# Substitutions in a minibinder against 8-oxo-dGTP diphosphatase

The starting design was an 82-residue helical minibinder modelled against 8-oxo-dGTP diphosphatase from Synergistota.

Target sequence: MDSWKGFAYTALIVFGYLVRGNKVLIVRRANEPYKGQRTVPGGRKRRGETLREALVREMEEETGCRVRSMEYAGMLHALVEGGDMEYLSVYFISRDFEGEPRGSGEGAVEWMDIDESLAMEDMHPTYLRLVPYILKGNYPVEGSVRIRTDGEPEYRLSGPGKHPAPEGR

Starting design: NDDDKADKIFKNVDPPQLMDVAIAAARKYAEKNPSPENEKKVEKLIELARKTDDAAINYEVAKKLISDPNPDLDELIELYKQ

Co-folded model of the target and the binder:
Amino acid sequence: MDSWKGFAYTALIVFGYLVRGNKVLIVRRANEPYKGQRTVPGGRKRRGETLREALVREMEEETGCRVRSMEYAGMLHALVEGGDMEYLSVYFISRDFEGEPRGSGEGAVEWMDIDESLAMEDMHPTYLRLVPYILKGNYPVEGSVRIRTDGEPEYRLSGPGKHPAPEGR
Amino acid sequence: NDDDKADKIFKNVDPPQLMDVAIAAARKYAEKNPSPENEKKVEKLIELARKTDDAAINYEVAKKLISDPNPDLDELIELYKQ
Repeated sequence: MDSWKGFAYTALIVFGYLVRGNKVLIVRRANEPYKGQRTVPGGRKRRGETLREALVREMEEETGCRVRSMEYAGMLHALVEGGDMEYLSVYFISRDFEGEPRGSGEGAVEWMDIDESLAMEDMHPTYLRLVPYILKGNYPVEGSVRIRTDGEPEYRLSGPGKHPAPEGR
Repeated sequence: NDDDKADKIFKNVDPPQLMDVAIAAARKYAEKNPSPENEKKVEKLIELARKTDDAAINYEVAKKLISDPNPDLDELIELYKQ
């Protein structure tokens, strides 16, 4: 595409960790691909929304929960080697929302004990990597996942605090 | 085996990212199997992946390109017509 002229086009995806006590709200995917996989609710930011507006909309659409407040919990830069676009997933955590959770066309929802979620077979691997940060009080988390078509993905994550500049000085 | 290789990649991919995985897989195929015919068909697949932006179709195309030693590129192009 000539309009990009060497700049990356980045799609924004928001995810919400809705927490009540020791439980987090999980969506079980209803649709292919990976029907049955468990993850947190989320989706693409639309044109004209802020990230927090997108989160409020996605949580209500997918779970029926109306988020009243939320904290920024982190981000994950997804780099697809050989692709055209880049992706940024932005994570929020909320303990302040209304309504009884209910599913949608995206899938059924269920409250899951946070510690038990780590043993679930069908849990999205990114969720498992983010729990130590987002659900154990070590947020914001930031990092990347490098996706390759000829090998396993590479995750690089870091928690809160000062981060050294990349080596080179 | 080929299904295991693909599963290790795709279970880590969110549905919106599948467009770019399909594009990357198509480019890798053309790199490994250079010919004017393959390059033309791969460019068509890339165009379709962008225009369709359908996670299920992009997943099937990417999976075939990664896992099948002899993918039928015309069949993959036809998947986007659904």

Helix 1 of the binder lay against target Tyr34, Pro125 and the stretch from Ile147 to Tyr155. Helix 2 ran from target Ile13 and Tyr87 to the loop around Gly82 and Asp84, while helices 3 and 4 added contacts at the edges. All structures and binding outcomes here are computational estimates, and none was measured. Each mutant was built from, and compared with, the best design up to that point, called the reference.

## 1. K5L and F10L

In helix 1 of the binder, Lys5 only grazed target Asp150, and Phe10 rested on target Tyr34. The pair of substitutions was predicted to be beneficial, and the mutant became the reference.

Leu5 packed against target Asp150 and Gly151, and Leu10 made a backbone hydrogen bond to target Tyr34. Binder Ile9 and Ala25 also reached that glycine and target Thr149, respectively. Closer packing along this loop may have outweighed the contacts lost elsewhere.

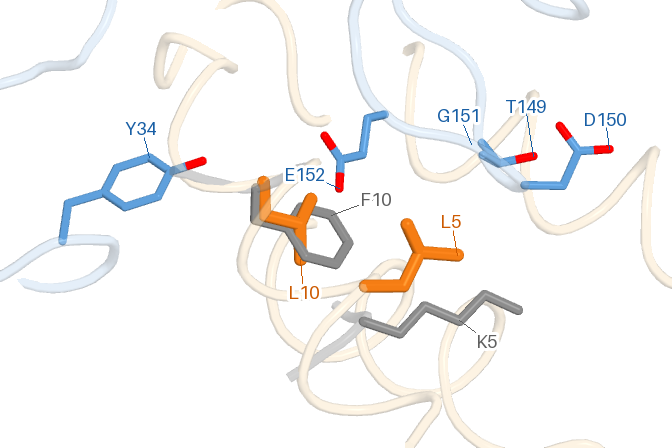
K5L and F10L near target Tyr34, Asp150 and Gly151, with old side chains in gray, new ones in orange and target residues in blue. Here and below, any dashes link polar atoms that lie close in one sampled model; the description keeps to bonds found in a majority of the models.

## 2. N12H, P16Y and A56N

Binder Asn12, in helix 1, sat against target Pro125, Pro153 and Tyr155, hydrogen bonding to the tyrosine. Pro16 in helix 2 touched target Ile13 and Arg44, and Ala56 in helix 4 touched target Glu32. This mutant scored above the reference and replaced it.

His12 and Asn56 kept their predecessors' contacts, while Tyr16 packed on target Ile13 and Tyr87. Binder Asp14 gained a salt bridge to target Arg29. The new aromatic packing plausibly contributed, although no substitution was tested alone.

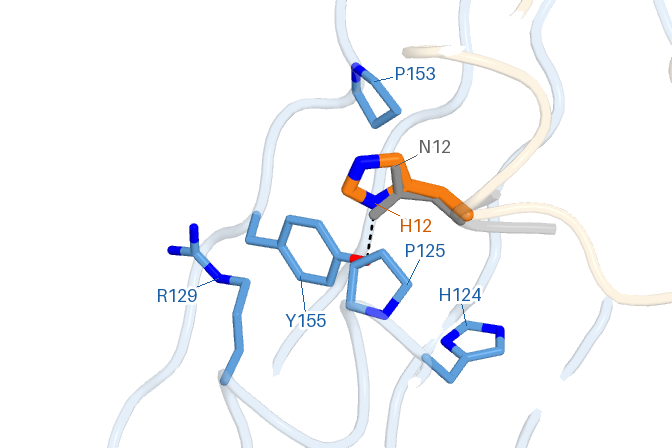
N12H beside target Pro125, Pro153 and Tyr155.

## 3. K8Q, D20I and R27M

Binder Lys8, in helix 1, formed a salt bridge with target Glu152. In helix 2, Asp20 hydrogen bonded to the backbone of target Asp84 and Met85, and Arg27 engaged the target's Gly82 backbone and Asp84 side chain. Together, the substitutions were expected to hurt severely.

The mutant could not be placed reliably on the target. Isoleucine and methionine cannot reproduce those polar interactions, and glutamine lacks lysine's charge, so any of the three could have been responsible.

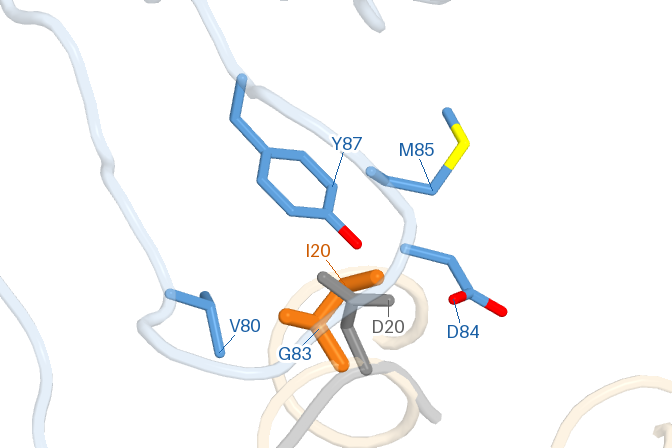
D20I overlaid on the reference pose, near target Gly83, Asp84 and Met85.

## 4. V13H, L18D and D20E

Binder Val13, in the loop after helix 1, packed on target Ile147 and made a backbone hydrogen bond to target Tyr34. Leu18 in helix 2 touched the same tyrosine, and Asp20 held the target backbone at Asp84 and Met85. The mutant scored far below the reference.

His13 lost both of valine's contacts, Asp18 traded packing for a hydrogen bond to target Tyr34, and Glu20 kept the backbone bonds. The salt bridge to target Arg29 disappeared. Lost hydrophobic packing was a likely cost, though the longer acid may also have fitted poorly.

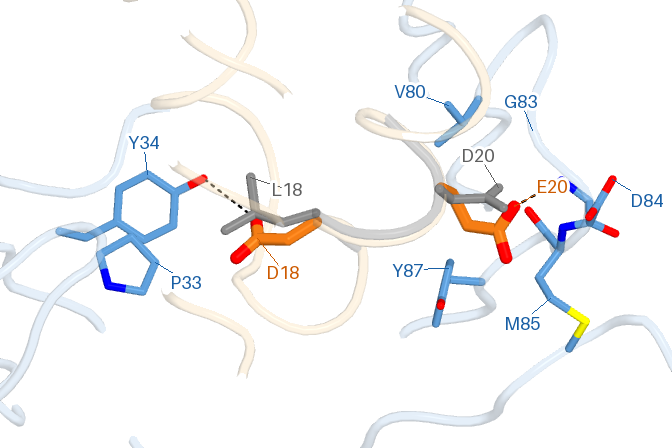
D20E and L18D with target Tyr34, Asp84, Met85 and Tyr87.

## 5. R50K, N56Y and Y59F

Binder Arg50, in helix 3, paired with target Asp84. In helix 4, Asn56 touched target Glu32, and Tyr59 covered target Pro33 and Tyr34. These substitutions were predicted to be neutral and were not carried forward.

Lys50 kept the salt bridge and Phe59 kept the packing, suggesting that the charge and the ring were what mattered. Tyr56 reached target Pro33, but binder Ala55 lost contact with it.

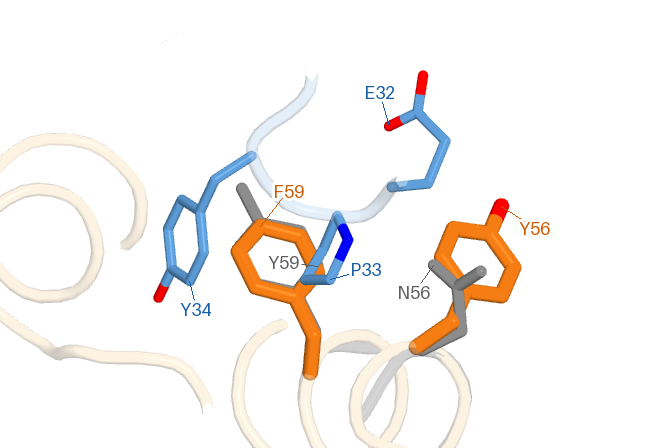
Y59F and N56Y beside target Glu32, Pro33 and Tyr34.

## 6. L5D, Y16V and Q17F

Binder Leu5 lay on target Asp150 and Gly151. Early in helix 2, Tyr16 packed on target Ile13 and Tyr87, and Gln17 also touched Tyr87. The combination was predicted to be strongly deleterious.

Asp5 made no lasting contact, perhaps repelled by the acidic target loop, and the salt bridges to target Glu152 and Arg29 were lost. Val16 touched target Arg44 in place of Tyr87. Phe17 added packing on target Ile13 and Ala78, which apparently did not compensate.

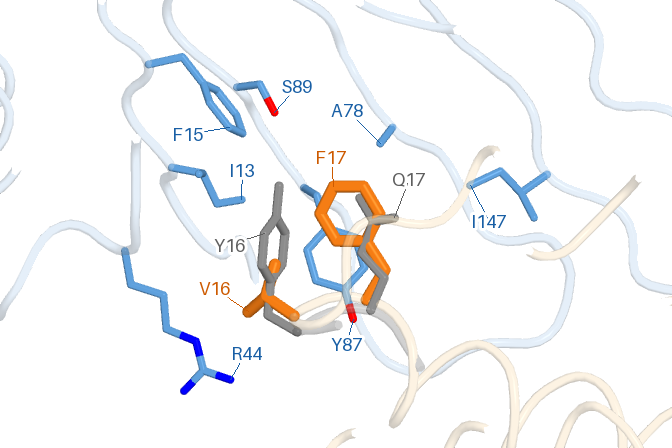
Y16V and Q17F among target Ile13, Arg44, Ala78 and Tyr87.

## 7. D14E, Y29F and A55I

Binder Asp14, in the loop before helix 2, formed a salt bridge with target Arg29 and a hydrogen bond with target His124. Tyr29 in helix 2 had no persistent target contact, and Ala55 in helix 4 touched target Pro33. The set was expected to help, and this mutant became the reference.

Glu14 kept both polar interactions and also packed on target His124. Ile55 stayed on target Pro33, now joined by binder Leu18, while Phe29 remained off the interface. The extra carbon at positions 14 and 55 may have improved the fit.

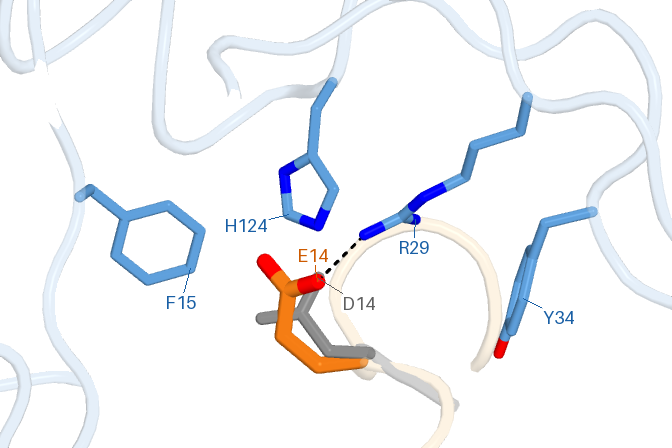
D14E with target Arg29 and His124.

## 8. Y16L and Y59K

Both binder tyrosines lay on target rings: Tyr16 on Tyr87 as well as Ile13, and Tyr59 on Pro33 and Tyr34. Replacing them gave a mutant that scored far below the reference.

Like valine before it, Leu16 touched target Ile13 and Arg44 but not Tyr87. Lys59 kept its neighbours and hydrogen bonded to the target Pro33 backbone. Flat aromatic faces probably suited these patches better, though the two effects could not be separated.

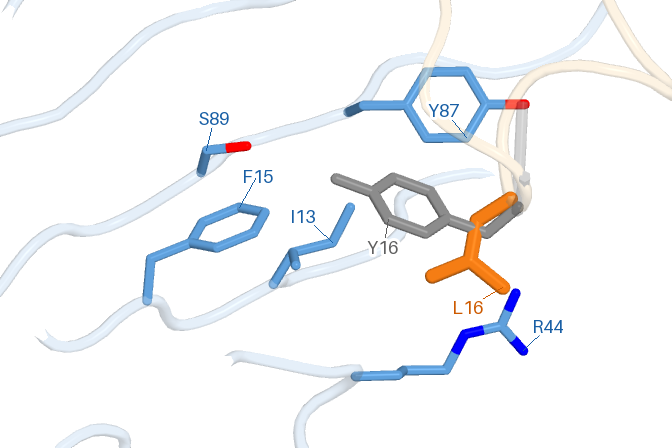
Y16L near target Ile13, Arg44 and Tyr87.

## 9. H12V, N56W and I66E

Binder His12 sat against target Pro125 and Pro153 and hydrogen bonded to target Tyr155. In helix 4, Asn56 touched target Glu32, and Ile66 touched target Thr149. A strongly deleterious effect was predicted.

No dependable pose emerged. Valine cannot make the side-chain hydrogen bond available to histidine or asparagine, and Glu66 would put an acid near target Asp150. Tyrosine had been tolerated at position 56, making bulk there a less obvious cause.

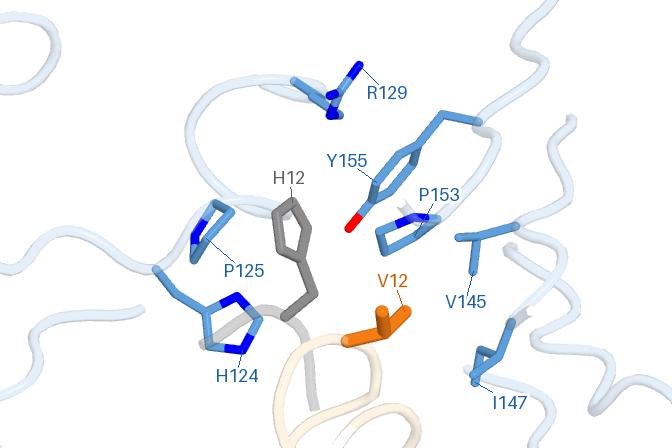
H12V near target Pro125, Pro153 and Tyr155.

## 10. K8H, I9H and Y59V

In helix 1, binder Lys8 paired with target Glu152, and Ile9 packed on target Thr149 and Gly151. Tyr59 covered target Pro33 and Tyr34. These changes were expected to hurt considerably.

His8 made a hydrogen bond in place of the salt bridge, His9 shifted from target Thr149 to Asp150, and Val59 no longer reached target Tyr34. A weaker charge interaction and poorer packing probably both contributed.

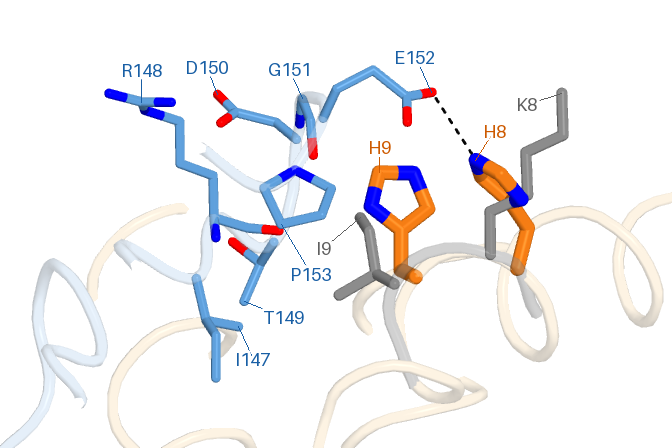
I9H and K8H along target Thr149, Asp150, Gly151 and Glu152.

## 11. I9V and R27Y

Binder Ile9 spanned target Thr149 and Gly151, while Arg27 bonded to the target Gly82 backbone and paired with target Asp84. The mutant scored below the reference.

The shorter Val9 kept only target Thr149. Tyr27 merely brushed target Gly82, losing both polar interactions. An uncharged ring seemed a poor match for this acidic loop, but the smaller side chain at position 9 could share the blame.

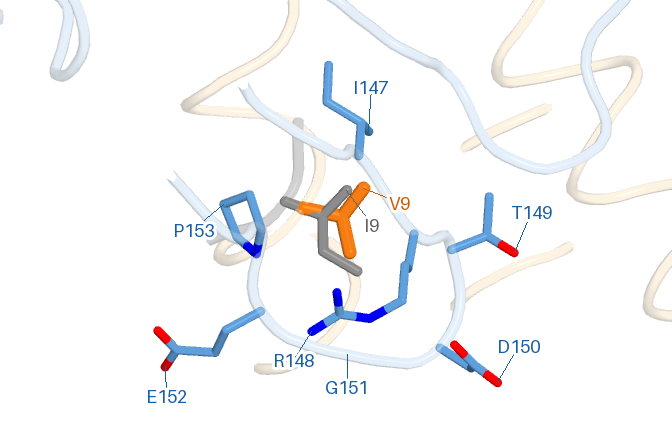
I9V beside target Thr149 and Gly151.

## 12. K11Q, V13A and Y16D

Binder Lys11, in helix 1, touched target Pro125 and made a backbone hydrogen bond to target Gln37. Val13 packed on target Ile147, and Tyr16 on target Ile13 and Tyr87. The substitutions were predicted to be highly deleterious.

Gln11 lost the hydrogen bond, and Ala13 fell short of target Ile147. Asp16 formed a salt bridge with target Arg44 and a backbone hydrogen bond to target Tyr87, but gave up the tyrosine's packing. The new polar contacts seemingly could not replace the hydrophobic ones.

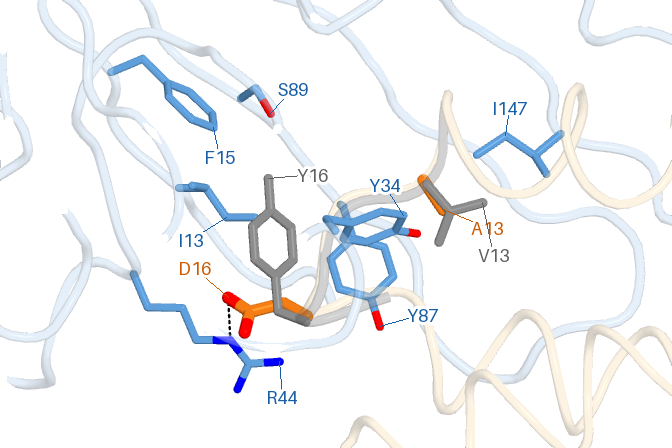
Y16D and V13A with target Ile13, Arg44, Tyr87 and Ile147.

## 13. D20A and N56D

Binder Asp20 nestled against target Val80, Gly83, Asp84 and Met85, bonding to the backbone of the latter two despite the nearby like charge. Asn56 touched target Glu32. The pair was expected to hurt badly.

The modelling gave no trustworthy placement. Alanine would remove the charge clash, but also the carboxylate that probably anchored the loop. Asp56 could additionally have been repelled by target Glu32.

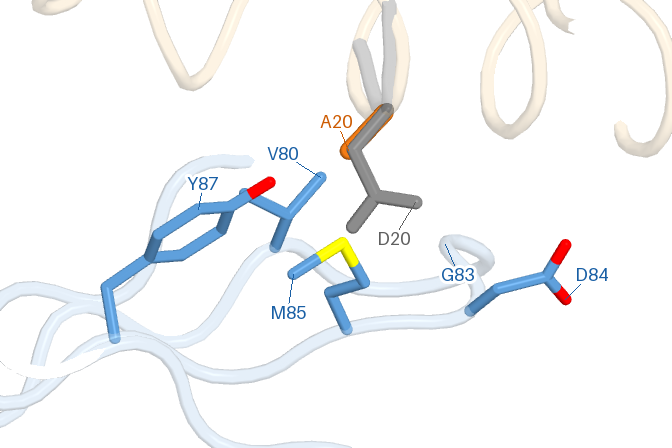
D20A overlaid on the reference pose, near target Val80, Asp84 and Met85.

## 14. I23M, A24I and K28E

Along helix 2, binder Ile23 skimmed target Gly82 and Asp84, Ala24 sat on target Gly82, and Lys28 paired with target Asp150. This mutant scored far below the reference.

Met23 stayed marginal, Ile24 added contacts with target Val80 and Thr149, and Glu28 exchanged the salt bridge for a hydrogen bond to that threonine. Binder Glu14 also lost its salt bridge to target Arg29. Charge reversal was a likely cost, and the bulkier Ile24 may have nudged the helix.

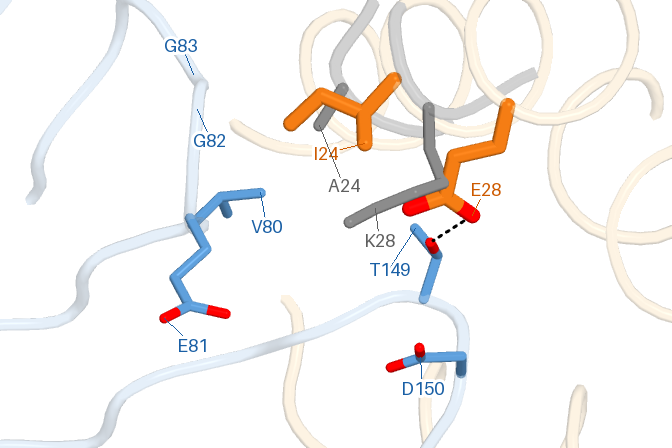
A24I and K28E near target Val80, Gly82, Thr149 and Asp150.

## 15. P15Y, Q17W and K32N

At the start of helix 2, binder Pro15 packed on target Arg29 and Tyr34, and Gln17 on target Tyr87. Farther along, Lys32 scarcely reached target Asp150. The prediction was strongly deleterious.

The mutant found no convincing position on the target. Two large rings may have crowded the centre of the interface, and proline may have been needed to shape the start of the helix.

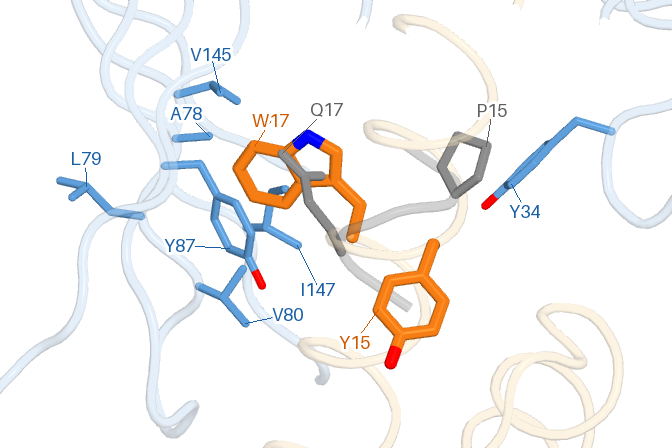
Q17W and P15Y overlaid on the reference pose, near target Tyr34, Val80 and Tyr87.

## The best design

Mutant 7 was the best overall and was predicted to bind far better than the starting design, with a confidently modelled interface. It carried K5L, F10L, N12H, D14E, P16Y, Y29F, A55I and A56N.

Final sequence: NDDDLADKILKHVEPYQLMDVAIAAARKFAEKNPSPENEKKVEKLIELARKTDDININYEVAKKLISDPNPDLDELIELYKQ

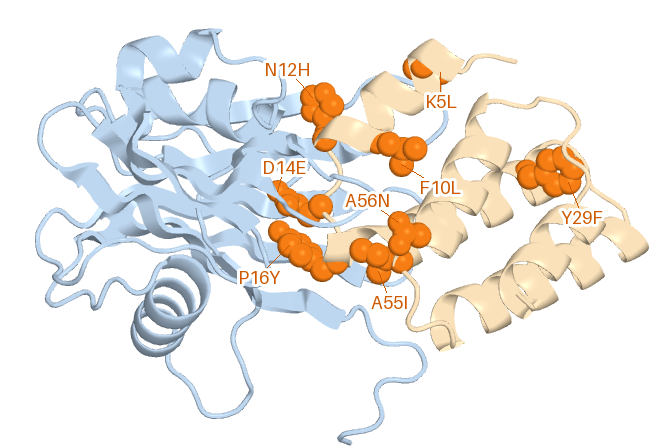
The final complex, with the target in pale blue, the binder in pale orange and side chains that differ from the start as orange spheres.

## What the predictions favor

Substitutions came in groups, so preferences at single positions are inferences. At the centre, the predictions favored binder Tyr16 on target Ile13 and Tyr87, Val13 on target Ile147, and an aromatic residue at position 59 over target Pro33 and Tyr34. Binder Leu5 and Ile9 suited the target loop around Gly151.

The favored polar contacts were binder His12 with target Tyr155, Glu14 with target Arg29 and His124, and Asp20 with the target backbone at Asp84 and Met85. Positive side chains at binder positions 8, 27, 28 and 50 matched target Glu152, Asp84 and Asp150.

The predictions argued against replacing Asp20, even with glutamate, or giving up the rings at positions 16 and 59. Mutants also fared poorly when they removed those positive charges, placed acids beside the target's acidic loops, or put large rings at both positions 15 and 17.